# Antibody side chains at the surface of a 4Fe-4S ferredoxin domain

The target is a 4Fe-4S ferredoxin iron-sulfur binding domain protein from Bacillota. The site spans short helices, strands and cysteine-bearing loops, mixing hydrophobic side chains with charged ones. All structures and binding effects described here come from computation, with nothing measured.

Target sequence: MAIPAQKPCMEIAVKNEWCKGCGICVDFCPKNVLAMSEDKKACVVHSENCVACNKCELYCPDFAIHVIPQPERNWKYETVAR

Starting antibody Fv: VH: QVQLKESGPGLVAPSQSLSITCTVSGFSHTFYIDNWVRQPPGKGLEWLGMITFDGETNYNSALKSRLSISKDNSKSQVFLKMNSLHTDDTARYYCARKYYGAGHYWGQGTTLTVSS VL: DIQMTQSPASLSASVGETVTITCRASGNIYDNLAWYQQKQGKSPQLLVYYASRLKDGVPSRFSGSGSGTQYSLKINSLQPEDFGSYYCQHTEGYTATFGGGTKLEIK

In silico complex, binder last:
């Protein structure tokens, strides 16, 4: 059984009603976490790749996307399980 | 009007180094990615690498050991350096800027010939 | 590493015909695909981004479609100004990959 690599425990939330579909967050994600949906909104496709750089949140002109750490719960489990 | 213009040496001997400068004018956006792309005569487009507006770089893995991309924001310039040139590095070299949405701008390209 | 296979490599067609160019990715690329046109002696020009969005100013006879690993560029009612080369491009993080290109020649 492989020991999991240490990864940030992140949830990426996109508020569709605020997202204008500009694609900045998709284009600037270095880890291919985001893509444009069929509804022409940003959506999460590889949350497991996130390295918590916060570029998507910082660059979004409409404040539609947020990087949400889960440090208390996931930190405890991730630290012990690793 | 956004314009990109590549400037390079034109002719270089094998084993020497290439330096090409891309000068950008008429661009006023904060977020962008600059790319270098080449096209050998009669062949397709090959991506070389990129630099973000704030200086992060990435390179074509097959060429990474020979490539360096840098920039000088005060002069609105992006630089491509390629070491240890071979004759099959002969190509037209383009810079291209991508920004918000469908914003894509290409220079006319500059031809590099690698010949003794 | 995602590989892009573009077909056909060349294509001859008459004015008024409809042509389709395809790109196959070695894995799911989640519509992160663009189509470029390159006329002889000119720089590439964007036609389509995010697989199906037509760039402003591009004629509506161009359309992009597909999902997952299979994508197509369709040109309805081919015009003389449409011949040239076409390229798909995938961007993954800070890496870009072009397809091999398609030369579209008029009969």
């Amino acid at each position: 059984m492989a020991i999991p690599a240490q990864k940030p425990c992140m949830e990426i939330a996109v508020k569709n009603e605020w997202c204008k579909g500009c694609g900045i967050c998709v284009d600037f994600c270095p880890k291919n976490v985001l893509a444009m949906s069929e509804d022409k909104k940003a959506c999460v496709v590889h949350s497991e790749n996130c390295v918590a750089c916060n570029k998507c949140e910082l660059y979004c002109p409409d404040f539609a996307i947020h990087v949400i750490p889960q440090p208390e719960r996931n930190w405890k489990y991730e630290t012990v399980a690793r | 009007q956004v314009q990109l213009k590549e400037s390079g040496p034109g002719l270089v001997a094998p084993s020497q180094s290439l330096s090409i400068t891309c000068t950008v004018s008429g661009f006023s956006h904060t977020f962008y990615i600059d790319n270098w792309v080449r096209q050998p005569p009669g062949k397709g487009l090959e991506w070389l690498g990129m630099i973000t507006f704030d200086g992060e770089t990435n390179y074509n893995s097959a060429l990474k050991s020979r490539l360096s991309i840098s920039k000088d924001n005060s002069k609105s310039q992006v630089f491509l350096k390629m070491n240890s040139l071979h004759t099959d590095d002969t190509a037209r070299y383009y810079c291209a800027r991508k920004y918000y949405g469908a914003g894509h701008y290409w220079g006319q390209g500059t031809t590099l010939t690698v010949s003794s | 590493d995602i590989q892009m296979t573009q077909s056909p490599a060349s294509l001859s067609a008459s004015v008024g015909e409809t042509v389709t160019i395809t790109c196959r990715a070695s894995g799911n690329i989640y519509d992160n695909l663009a189509w470029y046109q390159q006329k002889q002696g000119k720089s590439p020009q964007l036609l389509v981004y995010y697989a199906s969005r037509l760039k402003d100013g591009v004629p509506s006879r161009f359309s992009g479609s597909g999902s997952g690993t299979q994508y197509s560029l369709k040109i309805n009612s081919l015009q003389p100004e449409d011949f040239g080369s076409y390229y798909c491009q995938h961007t993954e993080g800070y890496t870009a990959t072009f397809g091999g290109g398609t030369k579209l020649e008029i009969k």

Numbering runs sequentially along each chain. Antibody residues carry HC or LC for heavy or light chain, and unprefixed residues are the target's. Each mutant is made from, and compared with, the working design, the best one so far.

## HC F31->D + HC Y99->F + LC Y30->R

HC F31 rests against target F28 and Y59, HC Y99 grazes D27, and LC Y30 lies on A35, V45 and H46. This mutant is expected to reduce affinity sharply. It yields no reliable pose, but two aromatic contacts with largely nonpolar surfaces have been traded for charges, a plausible cause.

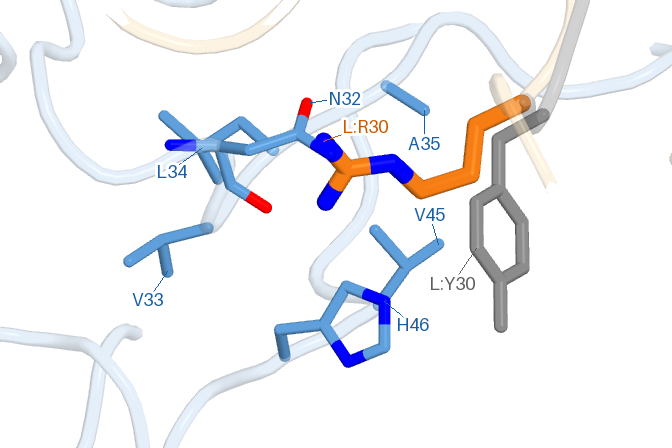
LC Y30->R is overlaid on the earlier pose near A35, V45 and H46, with the old side chain gray, the new one orange and target residues blue. Here and below, any dashes link polar atoms that lie close in one sampled model; the text follows the consensus of the predictions, so the two can differ.

## HC D54->W + LC Y94->P

HC D54 only brushes K55 and Y59, whereas LC Y94 packs against F28 and P30 and hydrogen-bonds to the F28 backbone. Together the swaps are expected to reduce affinity greatly, and the complex cannot be placed with confidence. Proline lacks tyrosine's reach and hydroxyl, though the bulky tryptophan could also be responsible.

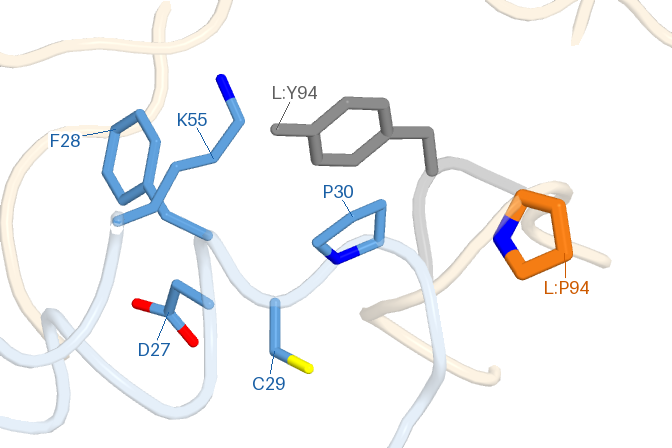
LC Y94->P is overlaid on the earlier pose beside F28, P30 and K55.

## HC Y99->Q + LC T95->S

HC Y99 skims D27, and LC T95 has no lasting target contact. The pair is expected to enhance affinity, and both swaps enter the working design.

Neither new residue touches more than its predecessor. Nearby, HC K98 now packs against D27, while HC G101 loses its backbone hydrogen bond to C22. The benefit may come from a small adjustment of CDR-H3.

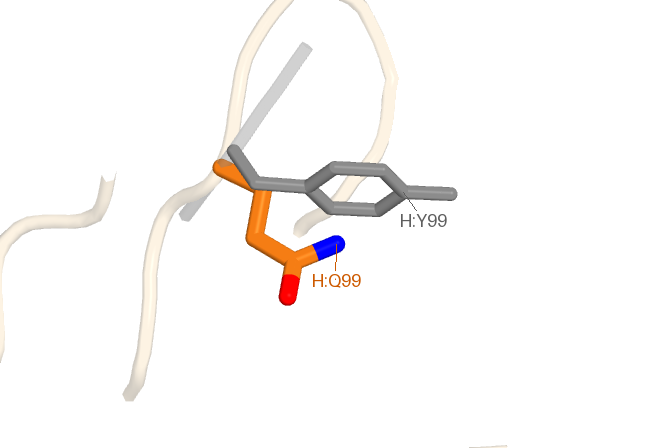
HC Y99->Q is shown with no target residue close enough to draw.

## HC Y100->F + LC Y94->N

HC Y100 lies against C22 and I24. LC Y94 keeps its F28 and P30 contacts and by now also hydrogen-bonds to K55. Changing both is expected to reduce affinity.

HC F100 preserves the packing, but LC N94 merely grazes P30. Asparagine is probably too short to replace the ring and its two hydrogen bonds, making it the likelier liability.

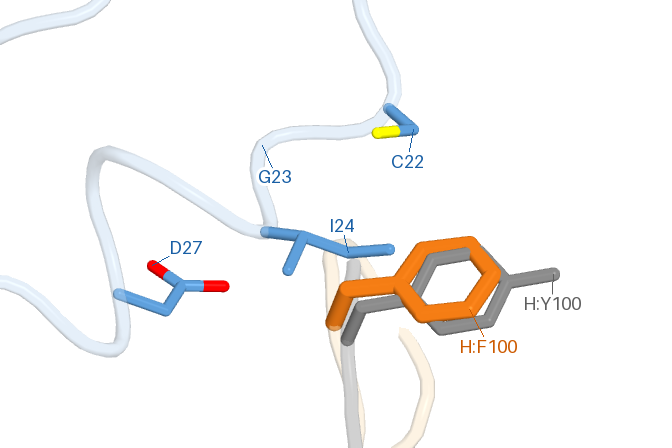
HC Y100->F is shown beside C22, G23, I24 and D27.

## HC G103->L + HC H104->G + LC D31->S

None of these three residues holds a steady contact with the target. The mutant is expected to enhance affinity substantially and becomes the working design.

The new residues make no steady contacts either, but the pose shifts. HC F31 adds I24 to its partners, HC T52 reaches F28, and HC K98 exchanges its salt bridge with D27 for a bond to that residue's backbone. HC Y100 leaves C22 and I24 for a neighbouring patch. Moving a glycine within CDR-H3 may reshape the loop's base, although no single swap can be credited.

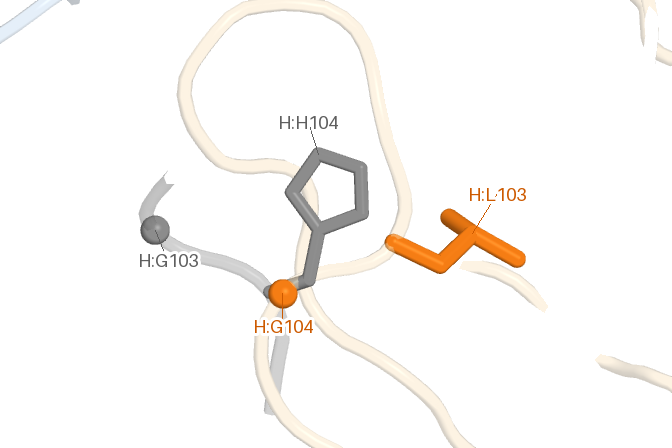
HC G103->L + HC H104->G is shown with the old binder laid onto the new pose and no target residue within drawing range.

## HC F31->M + HC T52->V + LC G93->K

HC F31 now covers I24, F28 and Y59, HC T52 touches F28, and the LC G93 backbone hydrogen-bonds to target N32. These swaps are expected to reduce affinity by a wide margin.

Both HC replacements keep their packing partners. LC K93, however, loses the bond to N32, as does LC T91. That points to the glycine, which may allow a CDR-L3 backbone shape that lysine disfavors.

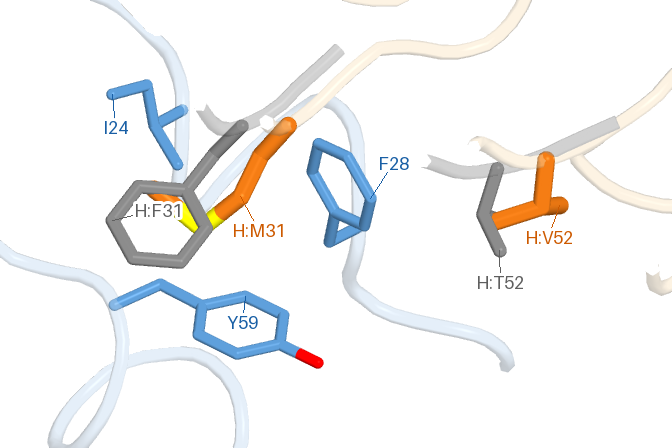
HC F31->M + HC T52->V is shown against I24, F28 and Y59.

## HC F31->N + HC Y100->R + LC Y94->M

HC F31 and LC Y94 both contact F28. HC Y100 lies across G23, M36 and K40, bonding to the G21 backbone and, through its own backbone, to D27. Replacing all three is expected to reduce affinity severely.

No dependable pose emerges. Three interface rings disappear at once, and the arginine could land near the like charge of K40, so the causes cannot be separated.

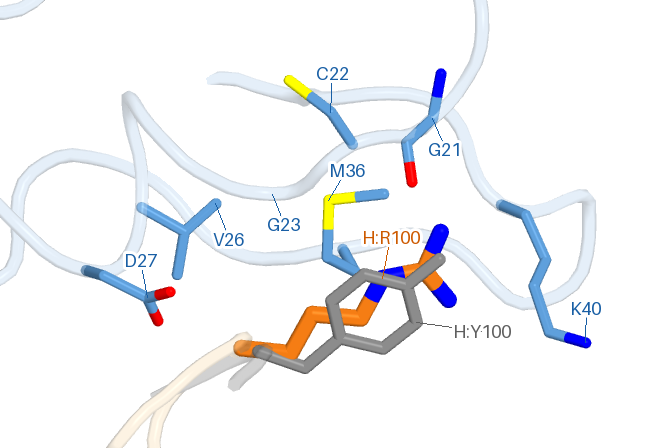
HC Y100->R is overlaid on the earlier pose near G21, G23, D27, M36 and K40.

## HC F31->I + HC Y32->F + LC E92->P

Beside HC F31 on its hydrophobic patch, HC Y32 hardly reaches F28, and LC E92 is similarly marginal at target N32. Affinity is expected to stay about the same, so the working design stands.

HC I31 retains I24, F28 and Y59, the other two positions stay peripheral, and LC N32 gains a hydrogen bond to target N32. HC position 31 seems to need hydrophobic bulk more than aromaticity.

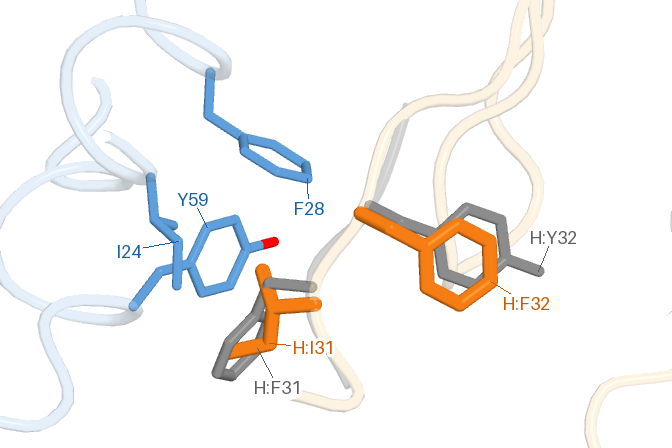
HC F31->I + HC Y32->F is shown near I24, F28 and Y59.

## HC F31->S + HC G101->F

HC F31 spans I24, F28 and Y59, while HC G101 makes a backbone hydrogen bond to D27. The combination is expected to reduce affinity markedly.

Serine keeps only a glancing contact with F28. HC F101 finds G23, V26 and M36, but lacks the D27 bond, and HC Y100 loses G21, G23 and M36. The new ring appears to displace its neighbour just as the hydrophobic patch is uncovered.

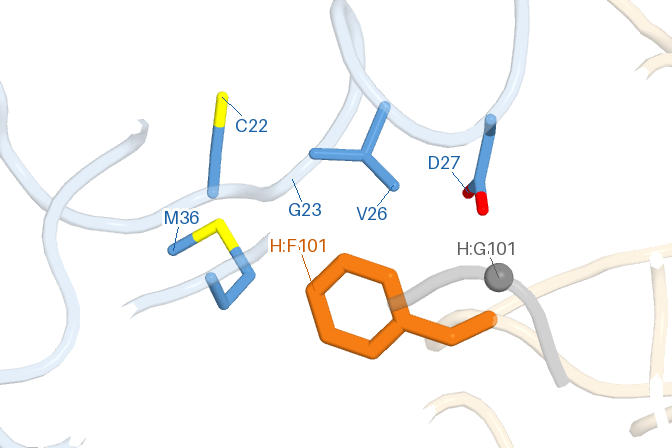
HC G101->F is shown beside G23, V26, D27 and M36.

## HC Y32->H + HC T52->R + LC D56->S

HC Y32 grazes F28, HC T52 packs against it, and LC D56 forms a salt bridge with K40. This mutant is expected to leave affinity essentially unchanged and is not kept.

HC R52 still contacts F28 but brings positive charge near K55, which loses its bonds to HC E56 and LC Y94. The K40 salt bridge goes too. New contacts from LC Y49 to M36 and S37, and from LC Y30 to H46, may compensate.

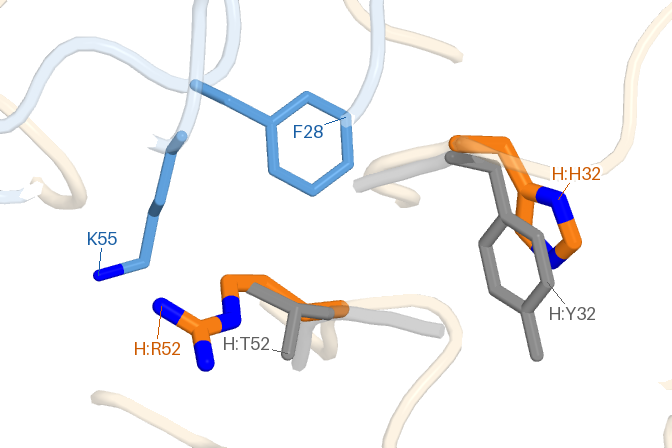
HC T52->R + HC Y32->H is shown near F28 and K55.

## HC T52->E + LC Y50->S

HC T52 sits on F28, and LC Y50 covers A35 and V45. The two swaps are expected to reduce affinity.

HC E52 forms a salt bridge with K55, but HC E56 loses its own, so one ion pair simply replaces another. LC S50 scarcely reaches A35 and M36, and the lost nonpolar packing probably accounts for the decline.

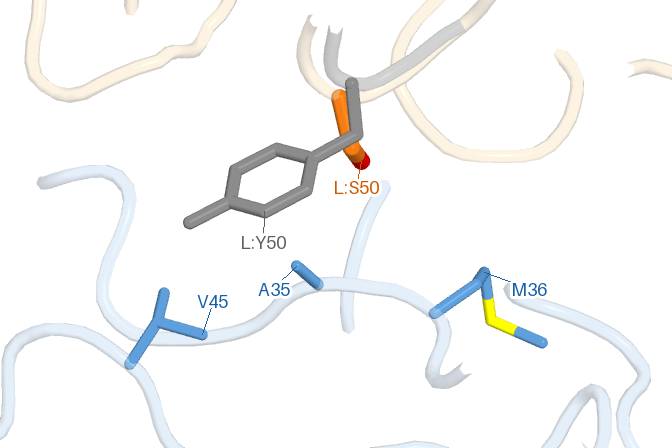
LC Y50->S is shown facing A35, M36 and V45.

## HC I33->P + HC F53->M + HC G101->S

HC I33 packs against D27 and F28, HC F53 against F28 and Y59, and HC G101 bonds to D27. Here the swaps are expected to reduce affinity.

HC M53 and HC S101 preserve those contacts, but HC P33 and the unchanged HC F31 both lose F28. Proline may bend CDR-H1 away from that ring, a cost that new HC Y32 contacts with C22 and I24 apparently fail to repay.

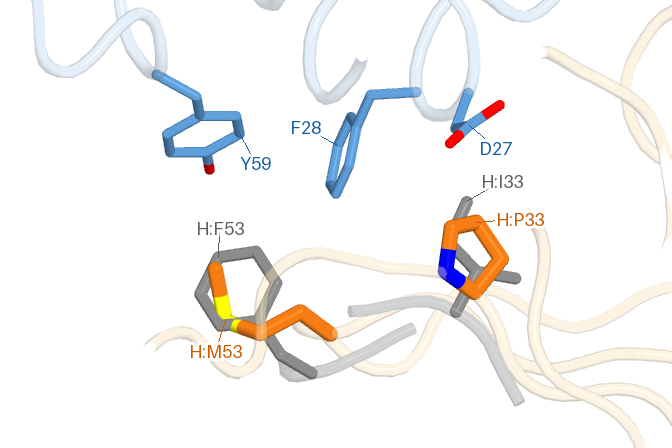
HC F53->M + HC I33->P is shown around D27, F28 and Y59.

## HC I33->L + HC Y100->I + LC Y50->S

HC I33 touches D27 and F28, HC Y100 reaches from G21 to K40, and LC Y50 rests on A35 and V45. The mutant is expected to reduce affinity considerably.

HC L33 keeps only F28. HC I100 contacts C22 and M36 and retains the D27 bond, but gives up G21, G23 and K40. LC S50 again touches little, and LC R53 slips off M36 and S37. Shrinking both tyrosines likely leaves this flank poorly filled.

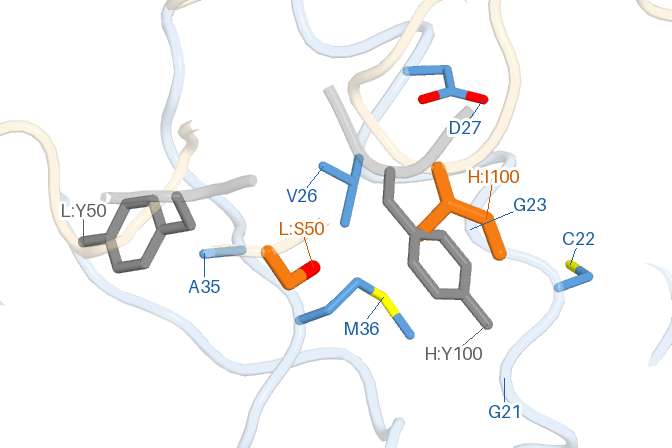
HC Y100->I + LC Y50->S is shown near G21, G23, D27, A35 and M36.

## HC Q99->Y + LC R53->F + LC Y94->K

HC Q99 brushes D27. LC R53 runs along M36, S37 and E38, bonding to the M36 backbone, and LC Y94 links F28 and K55. This set is expected to reduce affinity drastically.

No credible pose is found. Phenylalanine cannot supply arginine's hydrogen bond, lysine may repel K55, and HC position 99 undoes part of an earlier improvement; any of these could contribute.

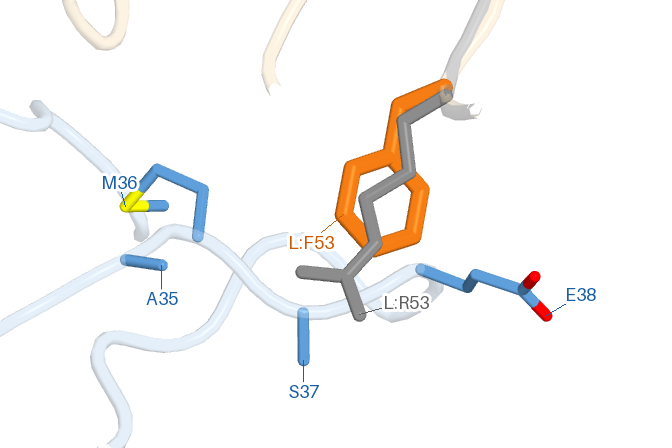
LC R53->F is overlaid on the earlier pose along M36, S37 and E38.

## LC N32->R + LC Y94->R

LC N32 packs against target N32, and LC Y94 engages F28 and K55. Two arginines here are expected to reduce affinity steeply.

LC R32 adds a hydrogen bond to target N32, though LC T91 loses one. LC R94 still bonds to the F28 backbone, but no longer packs on that residue and sits close to K55. Lost packing and charge repulsion are the likely costs.

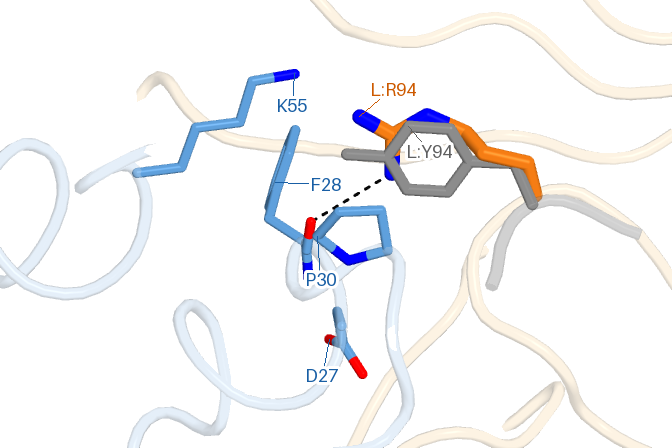
LC Y94->R is shown beside F28, P30 and K55.

## The best design and what the target favors

The best design carries HC Y99->Q + HC G103->L + HC H104->G + LC D31->S + LC T95->S. It is expected to enhance affinity greatly over the start, with a moderately confident modelled interface.

Final sequence: VH: QVQLKESGPGLVAPSQSLSITCTVSGFSHTFYIDNWVRQPPGKGLEWLGMITFDGETNYNSALKSRLSISKDNSKSQVFLKMNSLHTDDTARYYCARKQYGALGYWGQGTTLTVSS VL: DIQMTQSPASLSASVGETVTITCRASGNIYSNLAWYQQKQGKSPQLLVYYASRLKDGVPSRFSGSGSGTQYSLKINSLQPEDFGSYYCQHTEGYSATFGGGTKLEIK

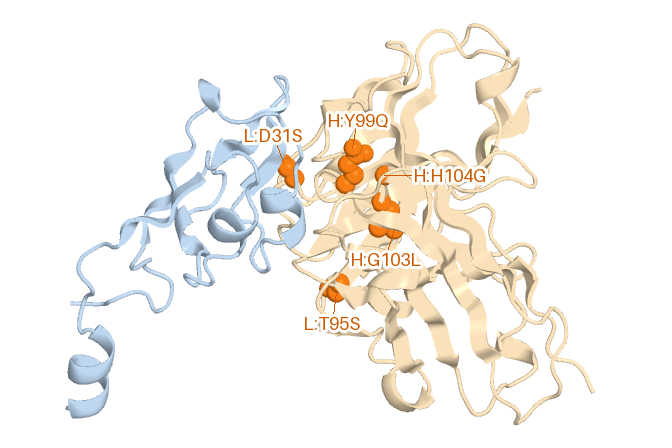
The final complex shows the target in pale blue, the binder in pale orange and the changed side chains as orange spheres.

The predictions favor enclosing target F28, with I24 and Y59 beside it, in hydrophobic side chains at HC 31, 33 and 53. They favor tyrosine at LC 94 for F28 and K55, at HC 100 for G21, G23 and M36, and at LC 50 for A35 and V45. LC R53 supplies reach and a hydrogen bond along M36 to E38, and glycines at HC 101 and LC 93 suit the backbone bonds to D27 and N32. The salt bridges from HC E56 to K55 and LC D56 to K40 appear more replaceable.

The predictions argue against polar residues at HC 31, proline at HC 33, bulk at either glycine, smaller replacements for the tyrosines and positive charge at LC 94. Because every mutant combines swaps, these preferences remain inferences. Both predicted gains come from positions that hardly touch the target, favoring a strategy of keeping the contact residues and varying the loop positions that support them.